# Editing a nanobody against a bacterial acylphosphatase

The nanobody covered a surface of bacterial acylphosphatase made up of a glycine-rich loop, the helix that follows it, and nearby strand and loop residues, including the end of the chain. This patch offered exposed backbone, a positive charge and several nonpolar side chains.

Target sequence: MKRAEIIVNGLVQGVGFRYYVLRHAQKLGLKGYVKNLFSGEVLTVVEGEEYKIEELFNLIKIGPPMSDVKNAFIKWFEPKNEFTKFEIRY

Starting nanobody: EVQLVESGGGVVQPGRSLRLSCAASGFALSSEEMSWVRQAPGKGLEWIGDIFYKGITYYNPSLKSLVTISRDDSTNTLYLQMNSLRAEDTAIYYCAKEPDSESGDSILWGKGTLVTVSS

All structures and binding effects were computational predictions, with no experimental measurement. Residues are numbered sequentially along each chain, not by an antibody scheme.

The binder's recognition loops, CDR1, CDR2 and CDR3, gathered around target residues G10 to Y19, while its framework lay against target L22, I88 and Y90. Each candidate was made from the best design so far, called the baseline, which was initially the starting nanobody.

## S to P at position 101

Introducing P in place of S at position 101 was predicted to lower binding sharply. In CDR3, the serine had hydrogen-bonded to the backbone of target G10, V12 and Q13 and rested against L11. The candidate could not be placed reliably on the target. Proline has neither a hydroxyl nor a backbone NH, so it probably could not sustain that network.

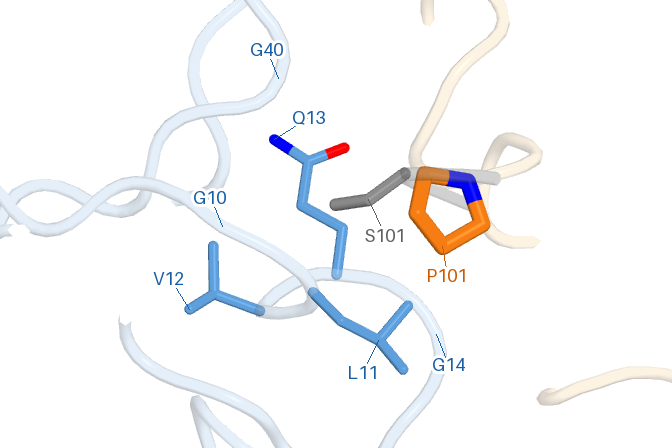
S to P at position 101 beside target G10 to G14, with the old side chain gray, the new one orange and target residues blue. Throughout, dashed lines are the polar contacts of just the one model drawn; only those that persist from model to model count as bonds in the text.

## P to N at position 99

In the predictions, the variant with P to N at position 99 seemed to bind far less strongly than the baseline. This CDR3 proline had formed a main-chain hydrogen bond with the backbone of target G14. Asparagine could in principle do the same, yet no dependable complex emerged, suggesting that the proline ring held the loop in a suitable shape.

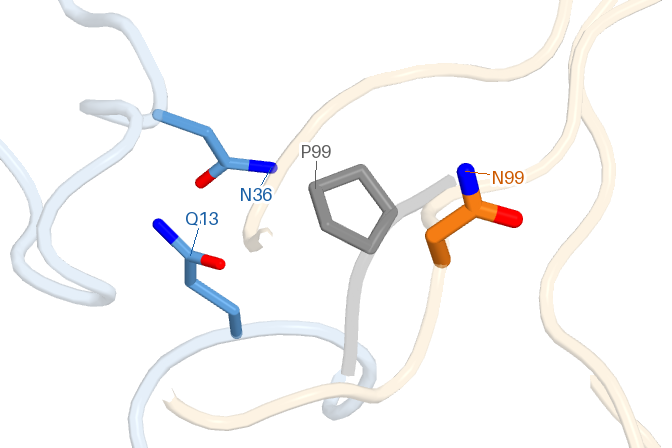
P to N at position 99, overlaid on the baseline pose near target Q13 and N36.

## Y to V at position 58 and E to Q at position 98

Grafting Y to V at position 58 and E to Q at position 98 onto the baseline greatly loosened its predicted grip. Binder Y58, in CDR2, had leaned on target Y19. Binder E98, in CDR3, had formed a salt bridge with target R18 and a hydrogen bond with Y90. An aromatic ring and a charge disappeared together, so neither loss could be singled out.

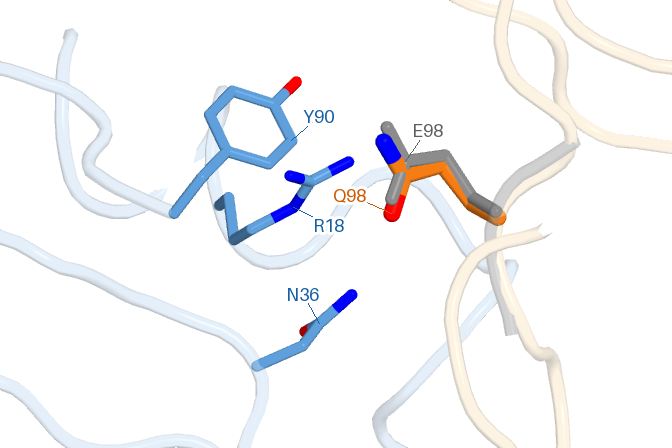
E to Q at position 98, overlaid on the baseline pose near target R18, N36 and Y90.

## S to W at position 35

With S to W at position 35, the nanobody was expected to associate far less readily than the baseline. The small CDR1 serine had only grazed target R18 and Y90. Light contact need not imply spare room, and tryptophan probably crowded this region, although its placement remained uncertain.

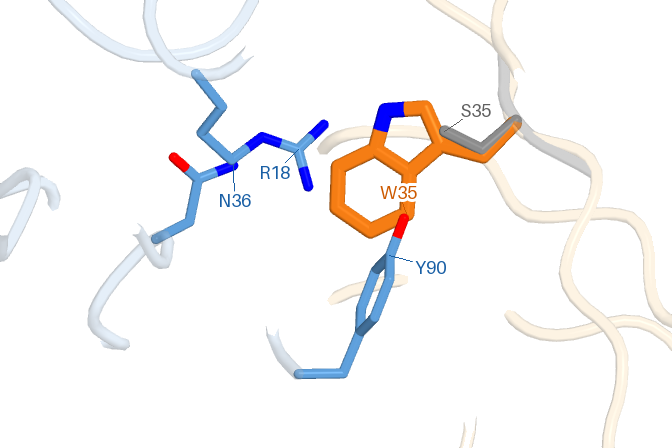
S to W at position 35, overlaid on the baseline pose near target R18, N36 and Y90.

## F to N at position 52

Introducing N in place of F at position 52 reduced predicted binding steeply. The CDR2 phenylalanine had covered target G14 and V15. Glycine leaves the backbone exposed to a flat ring, and valine adds nonpolar surface. The smaller, polar asparagine was presumably a poor substitute.

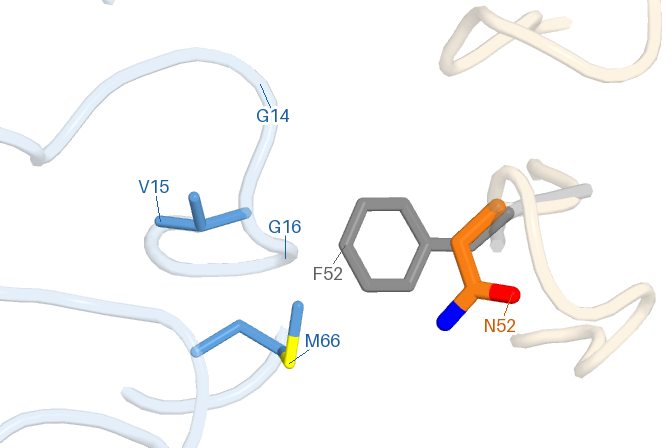
F to N at position 52, overlaid on the baseline pose near target G14 to G16 and M66.

## S to Y at position 101

The candidate with S to Y at position 101 appeared, as modelled, to bind much more weakly than the baseline. Serine had sat close against the backbone of the target's G10 to Q13 segment, whereas tyrosine gave no convincing arrangement. Tyrosine also has a hydroxyl, but carries it beyond a bulky ring, probably too far out to serve the same partners.

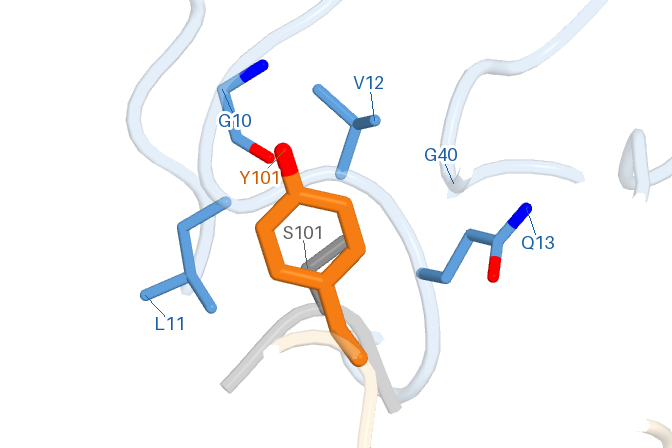
S to Y at position 101, overlaid on the baseline pose near target G10 to Q13.

## S to Y at position 101 and I to E at position 107

Adding S to Y at position 101 and I to E at position 107 greatly weakened the baseline's computed hold. In CDR3, binder I107 had lain against target Y90, a contact less suited to a charged group. The tyrosine edit had been very damaging alone, however, so this candidate revealed little about position 107.

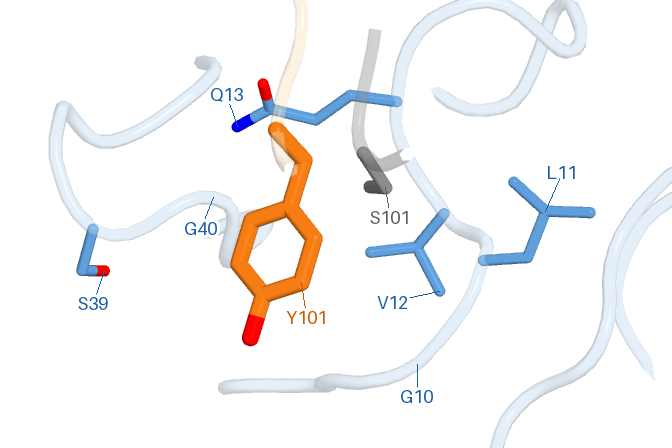
S to Y at position 101 beside target G10 to Q13, S39 and G40.

## S to F at position 101

After the edit of S to F at position 101, association was predicted to be far poorer than for the baseline. Phenylalanine might seem a natural partner for target L11, but its side chain cannot replace serine's hydrogen bonds to the target backbone. Together with proline and tyrosine, it pointed to a need for a small hydrogen-bonding residue.

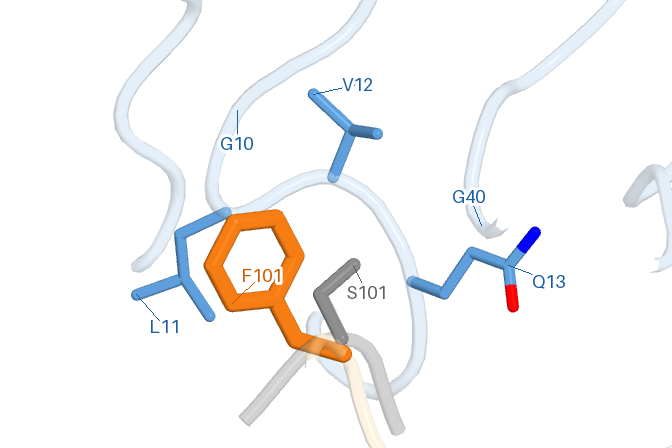
S to F at position 101 beside target G10 to Q13 and G40.

## P to H at position 99 and S to N at position 101

Introducing P to H at position 99 with S to N at position 101 was computed to lower binding severely. Both original residues had bonded to the backbone of the target's glycine-rich loop, and the new contacts could not be established. Asparagine is polar but larger than serine and may have fitted poorly, though losing the proline could have been enough.

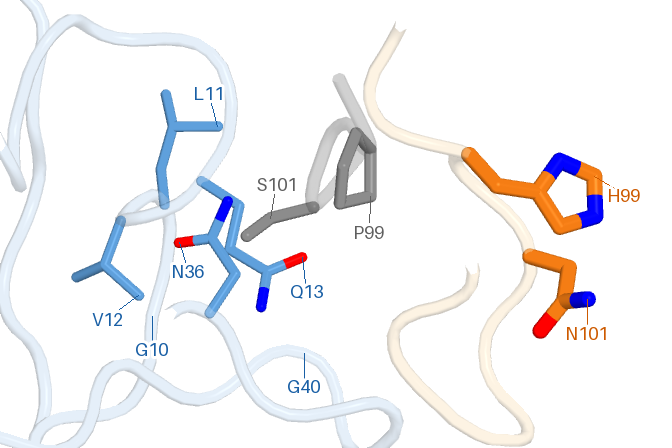
P to H at position 99 and S to N at position 101, overlaid on the baseline pose near target G10 to Q13 and N36.

## E to R at position 98

The variant with E to R at position 98 seemed, by prediction, to bind far less tightly than the baseline. Glutamate had paired with target R18 and hydrogen-bonded to Y90, while arginine would bring like charges together. Loss of the salt bridge was a plausible cause, also consistent with the earlier candidate carrying glutamine here.

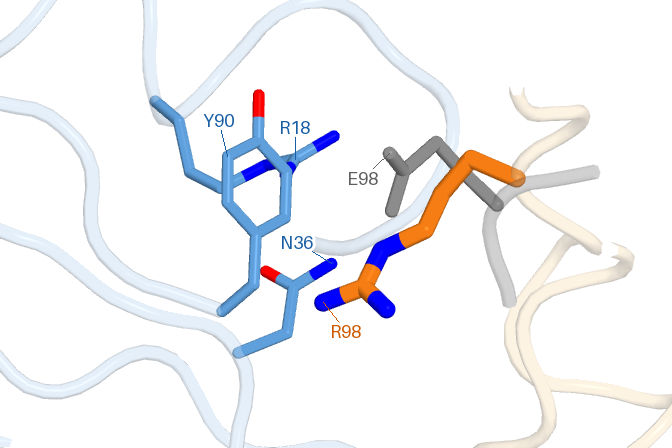
E to R at position 98 beside target R18, N36 and Y90.

## S to Y at position 35

Grafting S to Y at position 35 onto the baseline drastically loosened its modelled grip. As with tryptophan, a large ring replaced a serine that had just brushed target R18 and Y90, and no trustworthy complex resulted. The agreement strengthened the inference that space was limited.

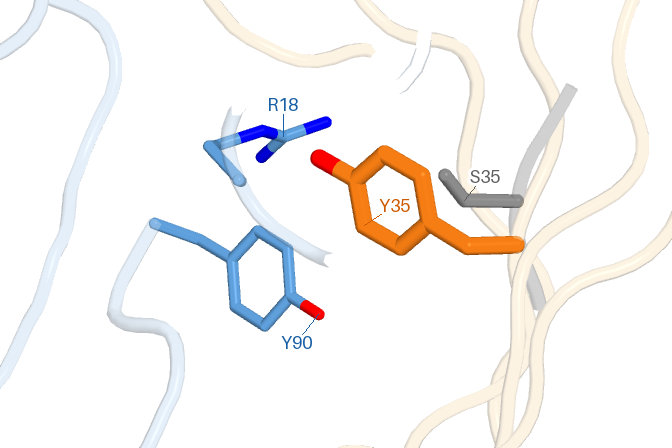
S to Y at position 35 beside target R18 and Y90.

## E to V at position 33

The candidate carrying E to V at position 33 was predicted to associate much less readily than the baseline. This CDR1 glutamate had touched target G14 and joined binder D50 and E98 in salt bridges to target R18. Valine offers no charge, and the remaining acids apparently did not compensate.

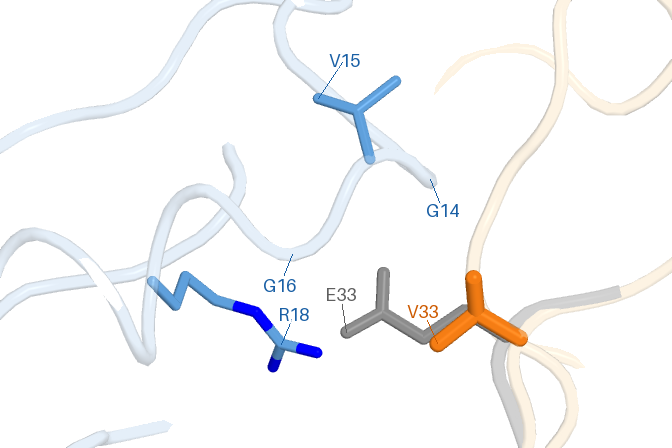
E to V at position 33, overlaid on the baseline pose near target G14 to G16 and R18.

## S to G at position 106

Introducing G in place of S at position 106 raised predicted binding, and this candidate became the baseline. Neither residue at this CDR3 position made lasting contact with the target, so contacts did not explain the gain. Glycine permits unusual backbone angles and may have let the loop settle more comfortably.

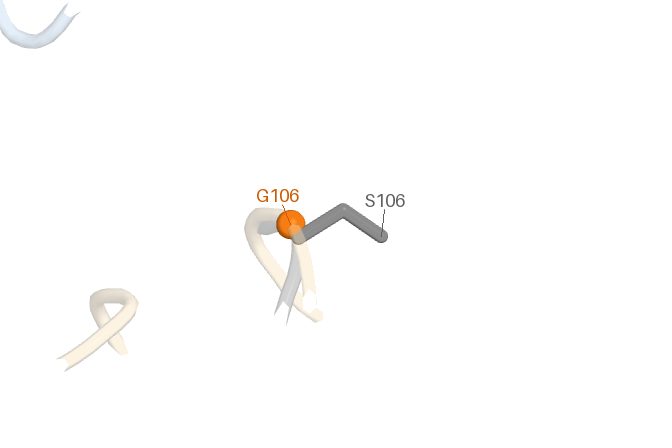
S to G at position 106, with no target residue near enough to draw.

## A to T at position 28 and S to T at position 31

The variant with A to T at position 28 and S to T at position 31 seemed, in the predictions, to bind more strongly than the baseline. Both edits were carried forward alongside G106. Neither CDR1 position engaged the target consistently, before or after. Branched threonines might have steadied the loop, but the cause and each edit's share remained unknown.

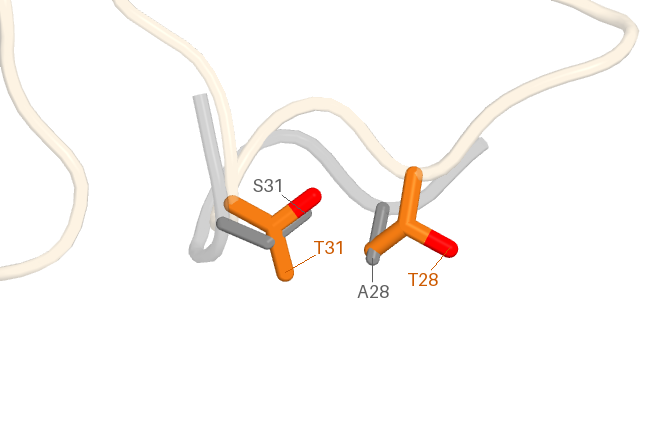
A to T at position 28 and S to T at position 31, with no target residue near enough to draw.

## E to R at position 102

Grafting E to R at position 102 onto the baseline improved its predicted grip, and the edit was kept. The CDR3 glutamate had made only glancing contact with target L11 in that baseline, whereas arginine packed against it. Arginine has a long hydrocarbon stem that can lie along a leucine. This probably helped, although the altered charge may also have contributed.

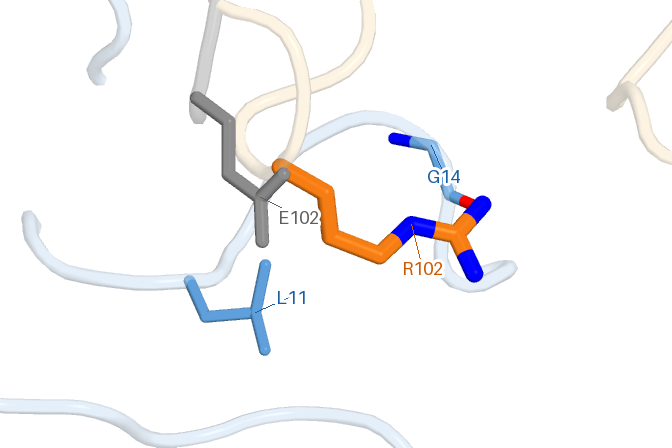
E to R at position 102 beside target L11 and G14.

## S to N at position 35 and F to H at position 52

With S to N at position 35 and F to H at position 52, the nanobody was expected to associate far less readily than the baseline. In that baseline, binder S35 hydrogen-bonded to target Y90, and binder F52 covered target G14 to G16. Asparagine may have been too large or histidine too polar, but the paired edits left these possibilities unresolved.

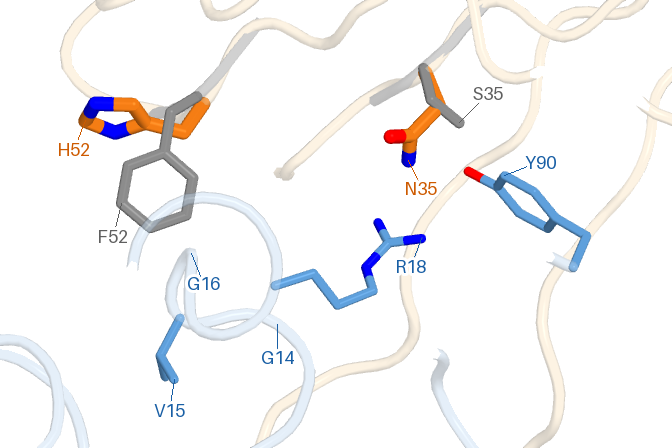
S to N at position 35 and F to H at position 52, overlaid on the baseline pose near target G14 to G16, R18 and Y90.

## E to S at position 33 and S to Y at position 101

Introducing E to S at position 33 with S to Y at position 101 cut predicted binding sharply. The edits removed an acid paired with target R18 and the serine bonded to the target loop. Tyrosine had already fared badly alone, so the cost of serine at position 33 could not be judged.

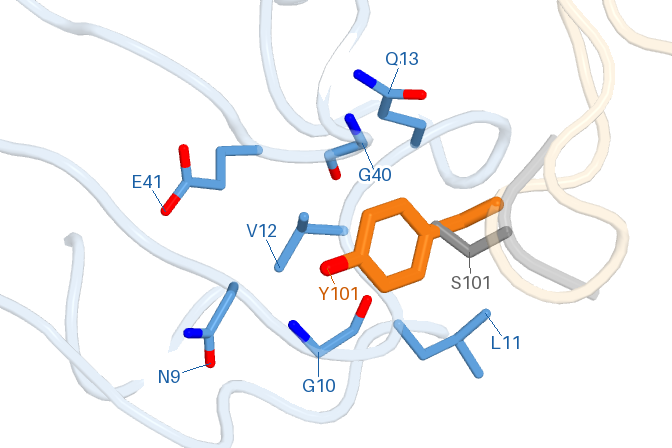
S to Y at position 101, overlaid on the baseline pose near target N9 to Q13, G40 and E41.

## P to I at position 99

As modelled, the variant with P to I at position 99 appeared to bind far more weakly than the baseline. Proline had rested on target Q13 while bonding to the G14 backbone. Nonpolar isoleucine, like polar asparagine, left the bound arrangement uncertain, suggesting that proline's backbone constraint mattered more than its hydrophobicity.

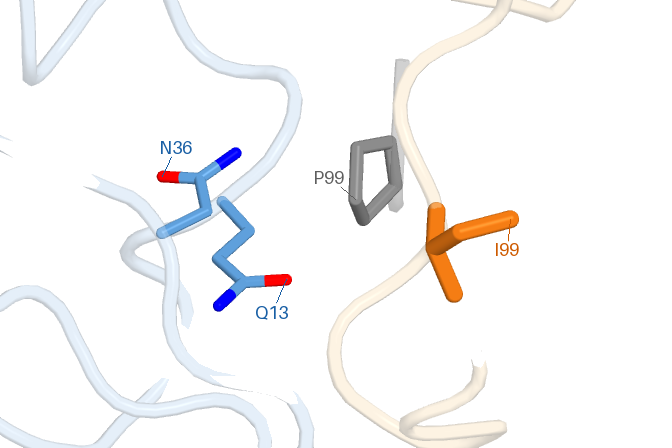
P to I at position 99 beside target Q13 and N36.

## E to Q at position 33

Adding E to Q at position 33 greatly weakened the baseline's computed hold. Glutamate had contacted target G14 and formed a salt bridge with R18. Glutamine has nearly the same shape but is neutral, so this candidate implicated the negative charge more directly than valine had.

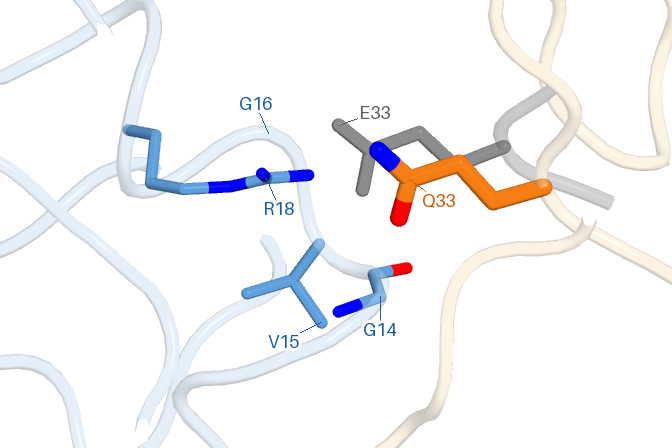
E to Q at position 33 beside target G14 to G16 and R18.

## The resulting design and the target's preferences

The best design combined A to T at position 28, S to T at position 31, E to R at position 102 and S to G at position 106. It was predicted to bind far better than the starting nanobody, and its interface was modelled with confidence.

Final sequence: EVQLVESGGGVVQPGRSLRLSCAASGFTLSTEEMSWVRQAPGKGLEWIGDIFYKGITYYNPSLKSLVTISRDDSTNTLYLQMNSLRAEDTAIYYCAKEPDSRSGDGILWGKGTLVTVSS

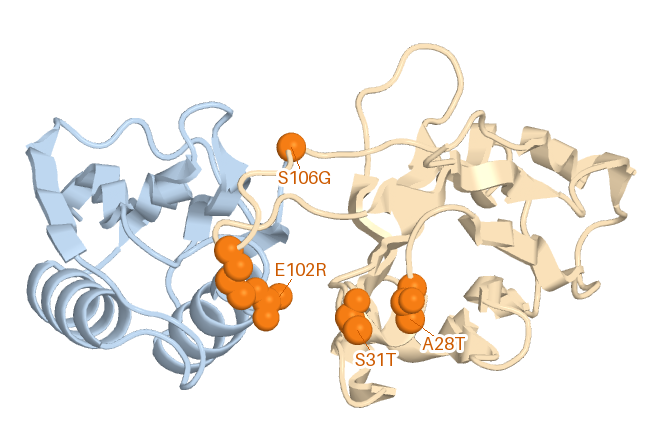
The whole final complex, with the target pale blue, the binder pale orange and side chains that differ from the start as orange spheres.

Along the target's glycine-rich loop, the predictions favored a binder with a small hydrogen-bonding serine at 101, a rigid proline at 99 and a nonpolar ring at 52. Arginine was preferred to glutamate at binder position 102, beside target L11. Around target R18, they favored acids at binder positions 33 and 98, accompanied by D50, which was never varied.

Target Y90 was met by the binder's small S35 and nonpolar V37, L45, W47, I107 and W109, while binder Y53 and Y58 contacted target M66 and Y19, respectively. Of these binder residues, only S35 was edited alone. Away from the contacts, the predictions favored glycine at 106 and the threonine pair at 28 and 31.

The edits to avoid, according to the predictions, were rings at binder positions 35 or 101, replacement of P99, a small polar residue at 52, and loss or reversal of the negative charge facing target R18.